The target is a pyridoxamine 5'-phosphate oxidase family protein from an unclassified Chloroflexota bacterium, and the binder is a nanobody, numbered sequentially along its chain.

Target sequence: MLDKLYDQVVACLAAHRTCVISVASPEGGQAALVRYRNRGLEVDCLLPRWSDVVYYLQQDPRVSLVVQEEEGRLRWLRGWGLAQIVSRPDWDGWALGNNAGATLQDLYVVVRVVLRRVDLLDEEQGWGVLGTWERSKADGA

Starting nanobody: QVQLQESGGGLVQAGGSLRLSCAASGSVSSNDMMGWYRQAPGKQREFVAISGSRRTYYAGSVKGRFTISRDNAKNTVYLQMNSLEPEDTAVYYCNVIIDLTVYWGQGTQVTVSA

Here is the predicted structure of the unmutated complex.
């Protein structure tokens, strides 16, 4: 069961390229639509360098992510994790169009989110959470 | 679908002032970040200032001398540049970031003579 759920979560993440990331702030929640790439449950998000999300995650690194299927499908993923700014990102791995690569480091930061809990939802198989994956507490809780 | 038009560049003596304007056409929300970057000959384009939804940010080299402001009714961002130095000579580019896309203007030349 856990191996299957983990594989479904990773497959869902790998099938998409954008998500909504959110962070708490004293002024309320801050959210942004961002590009991402994952390696397992490590999700690297490309955020505008001076965005409010980047500002507030440096004060409190707890973030959530939502990955939603395109229209017509009621399957989506929500996750919770800790964020940190990647100090030496591999900019070559980000394909942002013909004129973004020359100024990527001036426009963006890469924020790595290590997911610790993920809910997978699929309303075609019934209303509610299909399954919840959680990182083992022995691994770093 | 968004076009940006900078204006206000020119030649000015060191210690002088200029005010740059950047008018946006198309759909730009007051919550979209608009900003200024500059590129001197032979150098990389560098950050100058940005106006976010609630905060402004400045490069350390211009803080205290430059002020970014915004008129949301006109979809226009301004850069007031005071105490100009020859090192401020560059093409100044306006940008806006909407979702996953960065839009750039064509640039306006600022030249500061000694």
């Amino acid at each position: 069961m856990l191996d299957k759920l983990y594989d479904q979560v990773v497959a869902c993440l790998a099938a998409h390229r954008t998500c909504v990331i959110s962070v708490a702030s004293p002024e309320g929640g801050q959210a942004a639509l961002v590009r991402y790439r994952n390696r397992g449950l490590e999700v690297d998000c490309l955020l505008p360098r001076w965005s409010d999300v980047v500002y507030y995650l440096q004060q409190d690194p707890r973030v959530s992510l939502v990955v939603q299927e395109e229209e017509g499908r009621l399957r989506w993923l929500r996750g919770w994790g800790l964020a940190q700014i990647v100090s030496r990102p591999d900019w070559d791995g980000w394909a942002l169009g013909n004129n973004a690569g020359a100024t990527l480091q001036d426009l963006y930061v890469v924020v790595r989110v290590v997911l610790r809990r993920v809910d997978l939802l699929d309303e075609e198989q019934g209303w509610g959470v299909l399954g919840t994956w959680e990182r083992s507490k022995a691994d770093g809780a | 679908q968004v076009q940006l038009q900078e204006s206000g560049g020119g030649l000015v003596q060191a210690g002088g002032s200029l005010r740059l304007s950047c008018a946006a056409s198309g759909s730009v929300s007051s919550n979209d970040m608009m900003g200024w970057y500059r590129q001197a000959p032979g150098k990389q384009r560098e950050f100058v200032a940005i106006s976010g939804s609630r905060r402004t940010y400045y490069a350390g080299s211009v803080k205290g001398r430059f002020t970014i402001s915004r008129d949301n009714a006109k979809n226009t961002v301004y850069l007031q540049m005071n105490s100009l130095e020859p090192e401020d000579t560059a093409v100044y580019y306006c940008n806006v970031i909407i979702d996953l896309t960065v839009y750039w203007g064509q640039g306006t030349q600022v030249t500061v003579s000694a």

The site on the target includes a loop carrying Trp50 and Ser51, helical stretches carrying Asp52, Tyr55, Tyr56 and Leu107, and strands carrying Val34, Arg35 and Pro48. Every structure and outcome here is a computed prediction, and nothing has been measured at the bench. Each step alters the parent, meaning the best design so far.

## Step 1: position 53

Would you keep or drop a variant that changes the binder's serine 53 to leucine? Drop it; predicted binding suffers badly. In the parent, this CDR2 serine hydrogen-bonds to the target's Asp52, while the variant has no reliable placement on the target. Leucine is bulkier and lacks a hydroxyl, so it probably makes a poor neighbour for a carboxylate.

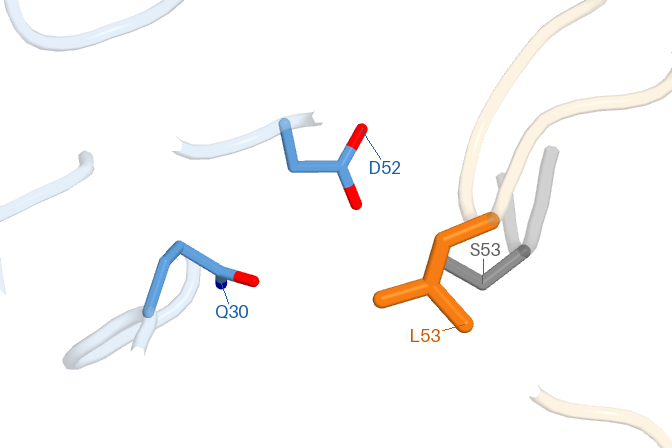
Serine 53 to leucine, overlaid on the parent's pose near the target's Gln30 and Asp52, with the old side chain gray, the new one orange and target residues blue. Only one of the repeated predictions is pictured each time, with dashes for its possible hydrogen bonds; a bond that most other predictions lack is treated as absent in the text.

## Step 2: positions 55 and 100

Does changing arginine 55 to methionine and leucine 100 to tryptophan sacrifice binding strength? Yes, a great deal of predicted strength is lost. The binder's Arg55 lies against the target's Tyr55 and hydrogen-bonds to Tyr56, while Leu100, in CDR3, rests on the target's Val34 and Arg35. The variant's position is uncertain, and either the lost polar group or the added bulk could be responsible.

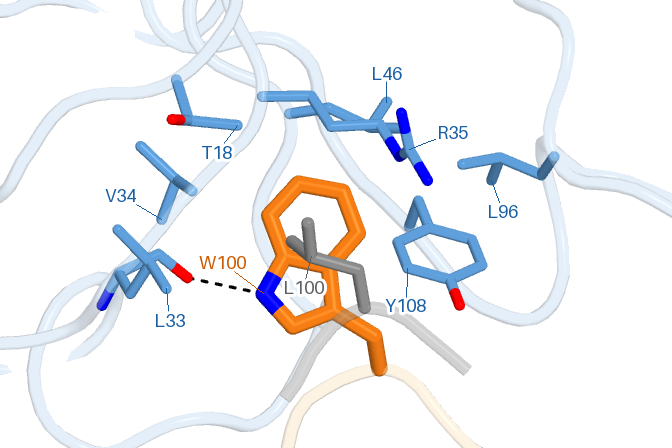
Leucine 100 to tryptophan, with target residues including Val34, Arg35 and Leu46.

## Step 3: positions 55 and 57

Does a variant with arginine 55 to glycine and tyrosine 57 to leucine outperform the parent? No, it is predicted to underperform by far. Glycine removes the side chain that meets the target's tyrosines, and leucine replaces the CDR2 ring resting on the target's Trp50. No convincing complex emerges, and we cannot divide the blame.

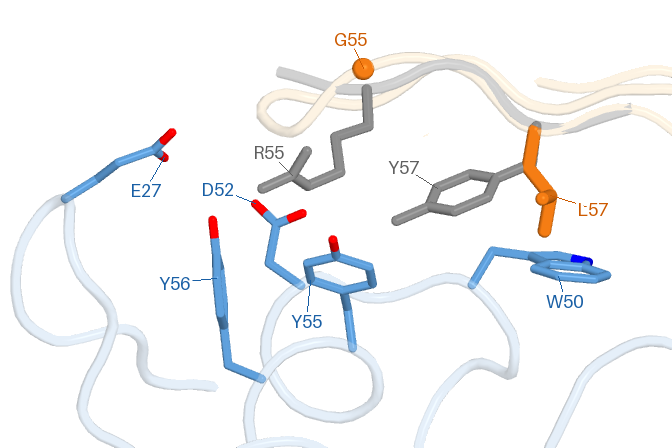
Arginine 55 to glycine and tyrosine 57 to leucine, overlaid on the parent's pose near the target's Trp50, Tyr55 and Tyr56.

## Step 4: positions 57 and 102

Would I regret ordering tyrosine 57 to phenylalanine together with valine 102 to glutamine? Probably; modelled binding gets much worse. The first substitution keeps the ring that meets the target's Trp50 but removes its hydroxyl. The second puts a polar amide where CDR3 touches the target's Leu107. Both look modest, yet together they leave no dependable pose to examine.

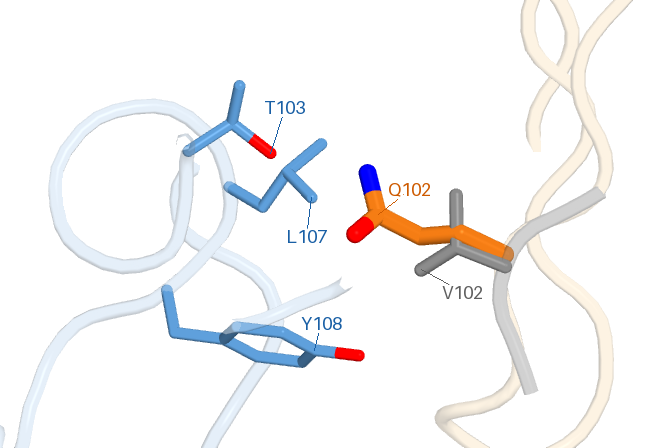
Valine 102 to glutamine, overlaid on the parent's pose near the target's Thr103, Leu107 and Tyr108.

## Step 5: position 53

If I leave serine 53 to asparagine off the panel, do I miss a better binder? No; predicted binding declines steeply. Asparagine could in principle take over serine's hydrogen bond to the target's Asp52, but the variant fails to settle on the site. With leucine also faring badly, the position seems to need serine's small size or exact geometry.

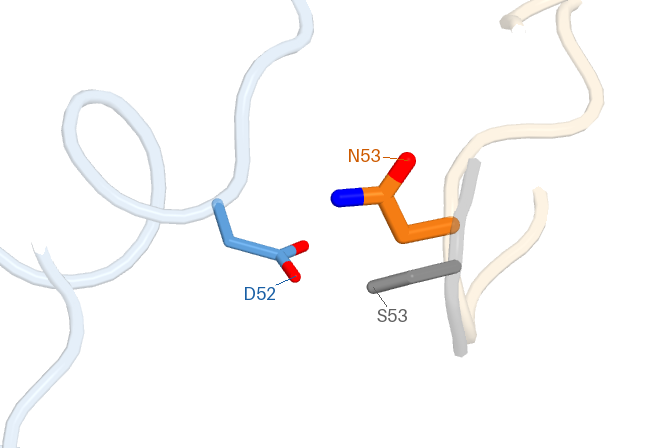
Serine 53 to asparagine, beside the target's Asp52.

## Step 6: positions 53 and 55

Would you keep a variant with serine 53 to histidine and arginine 55 to tyrosine? Drop it; computed binding suffers heavily. Rings replace the binder's hydrogen-bond partners for the target's Asp52 and Tyr56, and the docking becomes unreliable. This fits a preference for a small residue at 53, though the pair cannot establish it.

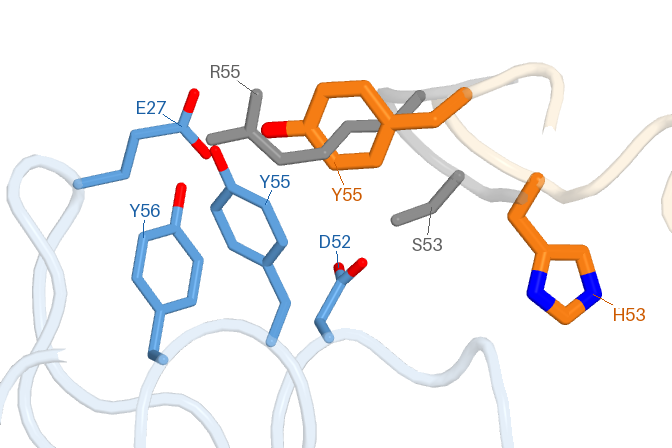
Serine 53 to histidine and arginine 55 to tyrosine, with the target's Asp52, Tyr55 and Tyr56.

## Step 7: position 102

Does valine 102 to aspartate cost binding strength? No, predicted strength is roughly preserved. Like valine, the aspartate touches the target's Leu107, and it adds hydrogen bonds to the target's Asn99 and Tyr108. Elsewhere, the binder's Met33 loses the target's Pro48, while its Ile97 gains Leu107. The new bonds may only repay the cost of partly burying a charge. The parent keeps valine.

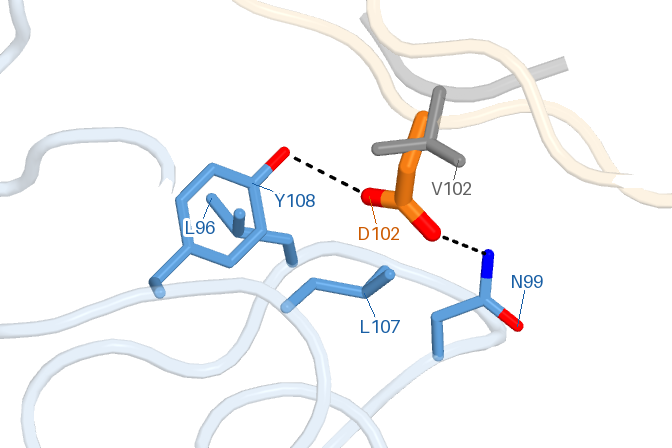
Valine 102 to aspartate, with the target's Asn99, Leu107 and Tyr108.

## Step 8: positions 33 and 99

Does combining methionine 33 to arginine with aspartate 99 to histidine beat the parent? No, the prediction falls far behind. The binder's Met33, in CDR1, nestles against the target's Pro48, Trp50 and Ser51, whereas its Asp99 only grazes the target's Leu33. A charge in methionine's largely nonpolar setting is a plausible culprit, but the variant has no trustworthy pose and neither substitution is tested alone.

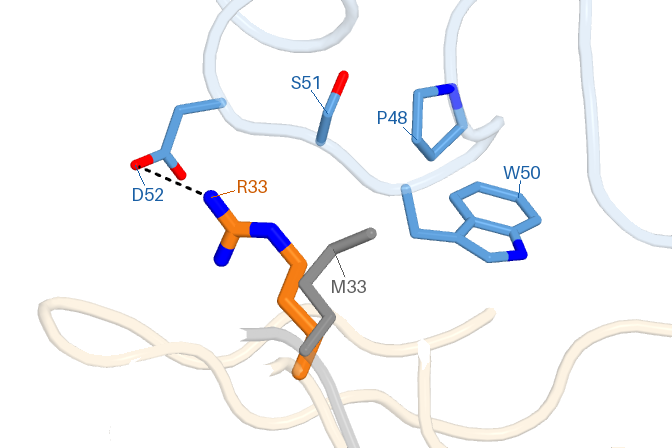
Methionine 33 to arginine, with the target's Pro48, Trp50, Ser51 and Asp52.

## Step 9: position 100

Is leucine 100 to glutamate an order I would regret? Probably; predicted binding gets worse. Leucine lies on the target's Val34 and Arg35, and you might expect glutamate to pair with that arginine. The model, however, cannot place the variant with any certainty. The spot may value nonpolar packing above an opposite charge.

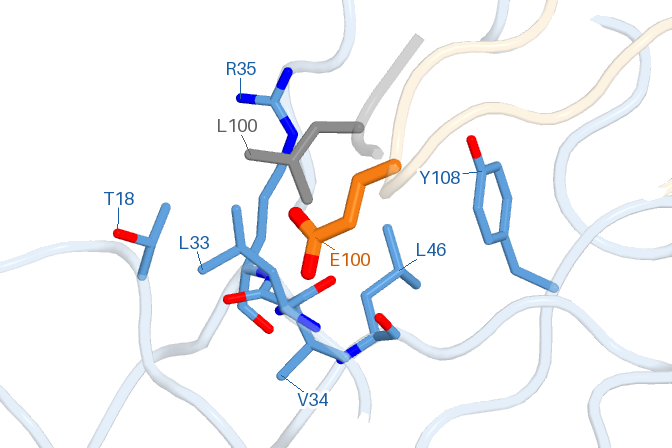
Leucine 100 to glutamate, overlaid on the parent's pose near the target's Val34, Arg35 and Leu46.

## Step 10: position 100

Suppose I skip leucine 100 to valine: do I miss a better binder? Yes; it is predicted to bind better. Valine gives up leucine's contact with the target's Val34, keeps Arg35, and adds Leu46 and Tyr108, while its backbone hydrogen-bonds to Tyr108. A shorter side chain that remains nonpolar seems to let CDR3 sit more snugly. This variant becomes the parent.

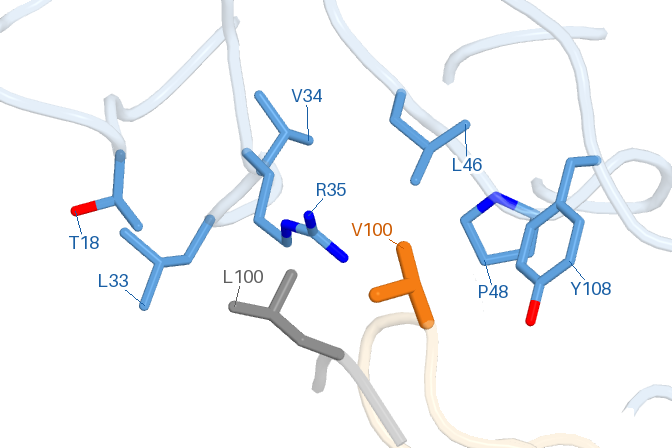
Leucine 100 to valine, with target residues including Arg35, Leu46 and Tyr108.

## Step 11: position 28

Would you keep or drop valine 28 to isoleucine? Either way; modelled binding hardly shifts. This CDR1 position has no lasting contact with the target before or after, so the extra carbon presumably has nothing to offer the interface. Valine stays.

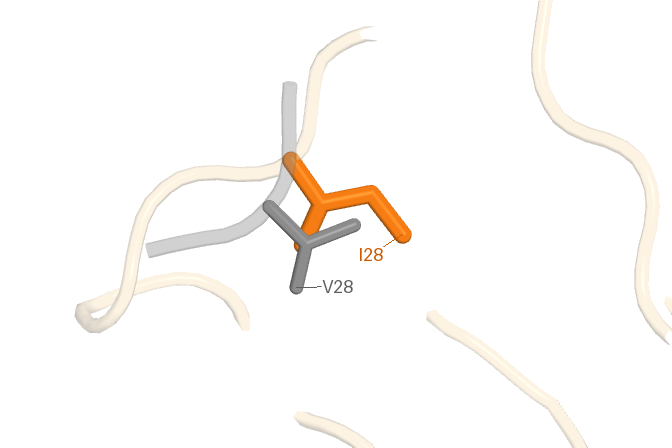
Valine 28 to isoleucine, with no target residue near enough to draw.

## Step 12: position 55

Does arginine 55 to tyrosine, on its own, sacrifice binding strength? Yes, and the predicted loss is large. In the current parent, the binder's Arg55 both lies against the target's Tyr55 and hydrogen-bonds to it; the variant finds no firm position. Arginine's long reach and flat, charged tip probably suit that ring in a way a stiff tyrosine cannot copy.

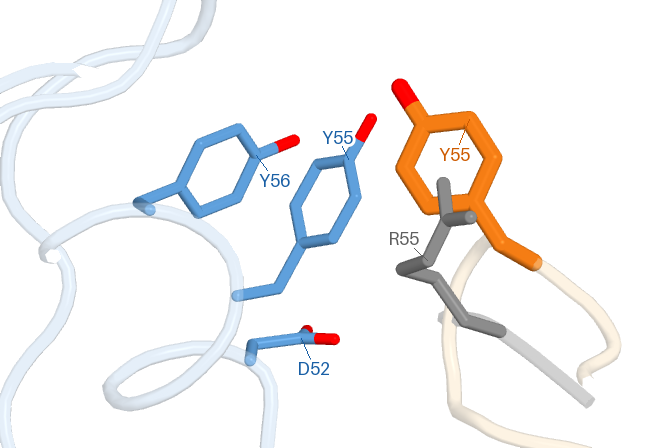
Arginine 55 to tyrosine, with the target's Asp52, Tyr55 and Tyr56.

## Step 13: positions 55 and 57

Does arginine 55 to asparagine, paired with tyrosine 57 to arginine, outperform the parent? No, it does far worse in the prediction. Both original residues touch the target's Tyr55, and neither replacement does. Asn55 merely brushes the target's Trp50, though Arg57 still rests on it. The binder's Val100 also loses the target's Leu46 and its bond to Tyr108. New contacts appear elsewhere, but apparently do not compensate.

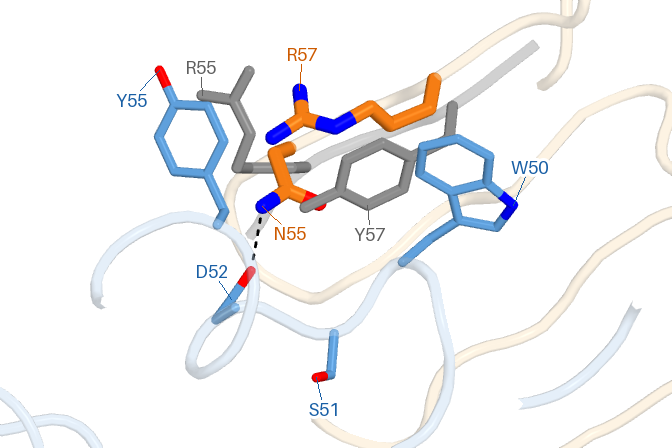
Arginine 55 to asparagine and tyrosine 57 to arginine, with the target's Trp50, Ser51, Asp52 and Tyr55.

## Step 14: position 99

Would I regret ordering aspartate 99 to phenylalanine? No, it improves predicted binding. The aspartate only skims the target's Leu33 and Pro48, whereas the ring spreads over its Leu33, Val34 and Arg35. The binder's Met33 also picks up contact with the target's Trp50. A nonpolar ring likely covers this strand better than a short carboxylate can. Phe99 joins Val100 in the parent.

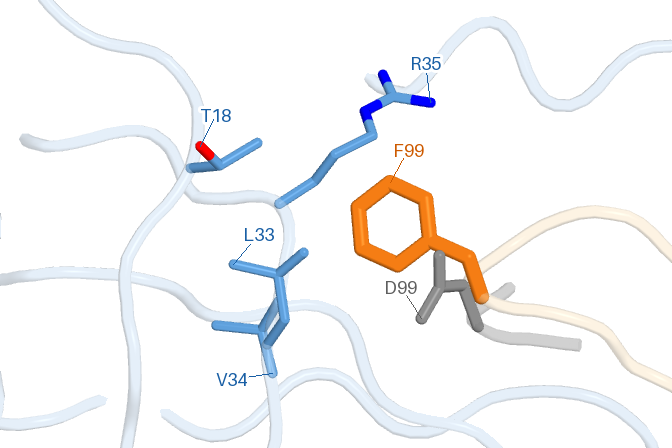
Aspartate 99 to phenylalanine, with the target's Thr18, Leu33, Val34 and Arg35.

## Step 15: position 101

If I cut threonine 101 to asparagine from the panel, am I missing a better binder? No, it is expected to bind about the same. This CDR3 threonine has only a glancing contact with the target's Tyr108, and asparagine has no consistent contact at all. A hydrogen bond from the binder's Gln44 to the target's Thr103 also disappears, at no evident cost. Threonine stays.

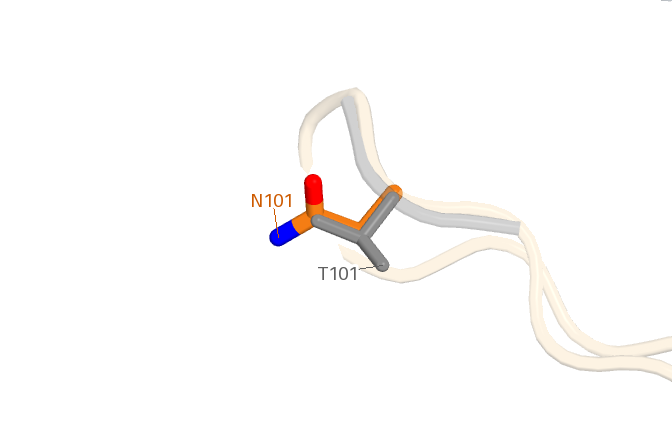
Threonine 101 to asparagine, with no target residue within drawing range.

## Step 16: positions 50 and 54

Would you keep a variant with isoleucine 50 to threonine and arginine 54 to tryptophan? Keep it; computed binding improves. Threonine, like isoleucine, touches the target's Trp50. Trp54 trades arginine's salt bridge with the target's Glu27 for packing on Glu27 and Asp52, a hydrogen bond to Gln30 and a backbone hydrogen bond to Asp52. The binder's Arg55 gains contact with the target's Tyr56, and its Tyr57 with Ser51. CDR2 seems to fit more closely, but neither substitution can claim the gain alone. Both are carried forward.

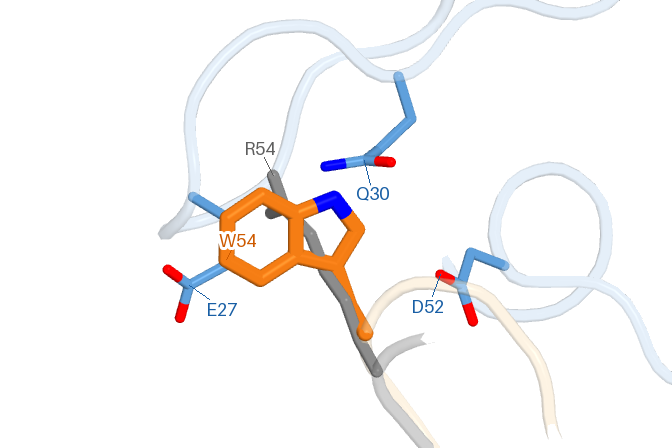
Arginine 54 to tryptophan, with the target's Glu27, Gln30 and Asp52.

## Step 17: position 57

Does tyrosine 57 to lysine give up binding strength? Yes, predicted strength drops. The binder's Tyr57 now presses against the target's Trp50, Ser51 and Tyr55, and hydrogen-bonds to Asp52 and the backbones of Ser51 and Asp52. Lysine retains only the Trp50 contact, and the binder's Met33 and Arg55 each lose a partner. A flexible chain apparently cannot replace a ring that both packs and positions a hydroxyl. Tyrosine stays.

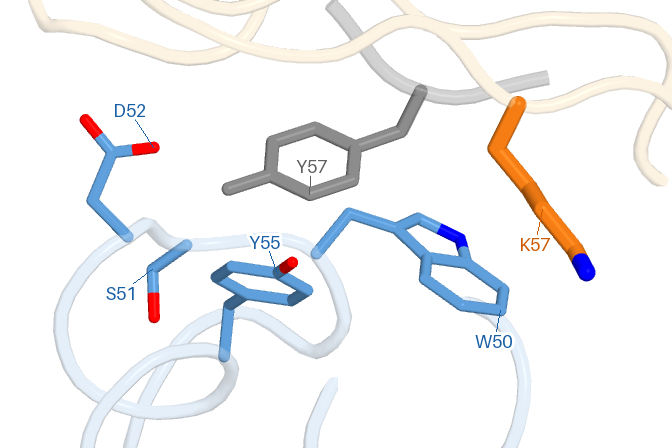
Tyrosine 57 to lysine, with the target's Trp50, Ser51, Asp52 and Tyr55.

## Step 18: position 97

Does isoleucine 97 to valine outperform the parent? No, it is modelled to underperform. Both side chains touch the target's Pro48, so the local contacts do not explain the loss. Farther off, the binder's framework residues Gln44 and Arg45 lose contacts with the target's Thr103, Ala100 and Gly101, perhaps through a small shift in seating. Isoleucine stays.

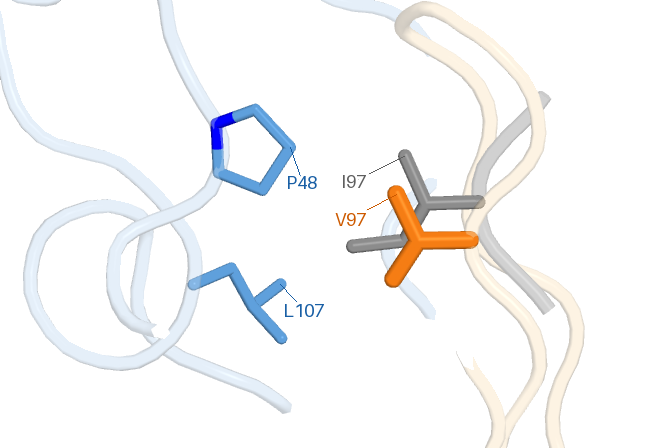
Isoleucine 97 to valine, with the target's Pro48 and Leu107.

## What this target wants

The best design comes from step 16 and carries isoleucine 50 to threonine, arginine 54 to tryptophan, aspartate 99 to phenylalanine and leucine 100 to valine. It is predicted to bind far better than the start, with a confidently modelled interface.

Final nanobody: QVQLQESGGGLVQAGGSLRLSCAASGSVSSNDMMGWYRQAPGKQREFVATSGSWRTYYAGSVKGRFTISRDNAKNTVYLQMNSLEPEDTAVYYCNVIIFVTVYWGQGTQVTVSA

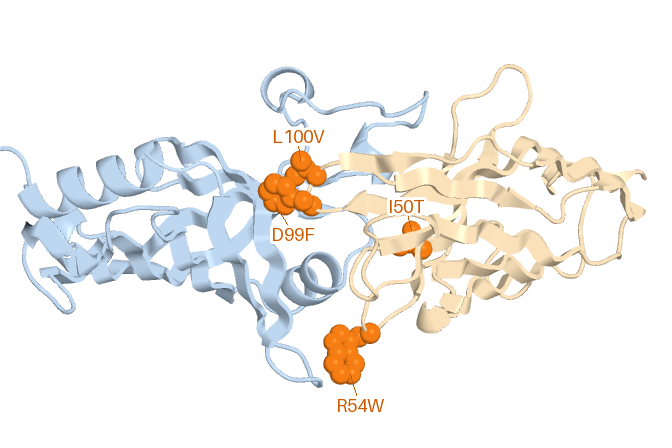
The whole final complex, with the target pale blue, the binder pale orange and the side chains that differ from the start as orange spheres.

In CDR2, the predictions favor a small serine at 53, arginine at 55 against the target's tyrosines, and tyrosine at 57 to combine packing with hydrogen bonds around the target's Trp50 to Asp52. Thr50 and Trp54 are favored as a pair.

In CDR3, they favor nonpolar side chains of the right size: isoleucine at 97 on the target's Pro48, phenylalanine at 99 across its Leu33 to Arg35, and compact valine at 100 by its Leu46 and Tyr108. The binder's Met33 helps cover the target's Trp50, and framework residues Tyr37, Gln44, Arg45, Phe47 and Trp104 meet the target's stretch from Asn99 to Leu107, though none of these is varied alone.

The predictions argue against enlarging the binder's residue 53, replacing Arg55 or Tyr57, shortening Ile97 or putting an acid at 100. The conservative changes at 28 and 101, and aspartate at 102, are tolerated but bring no predicted gain.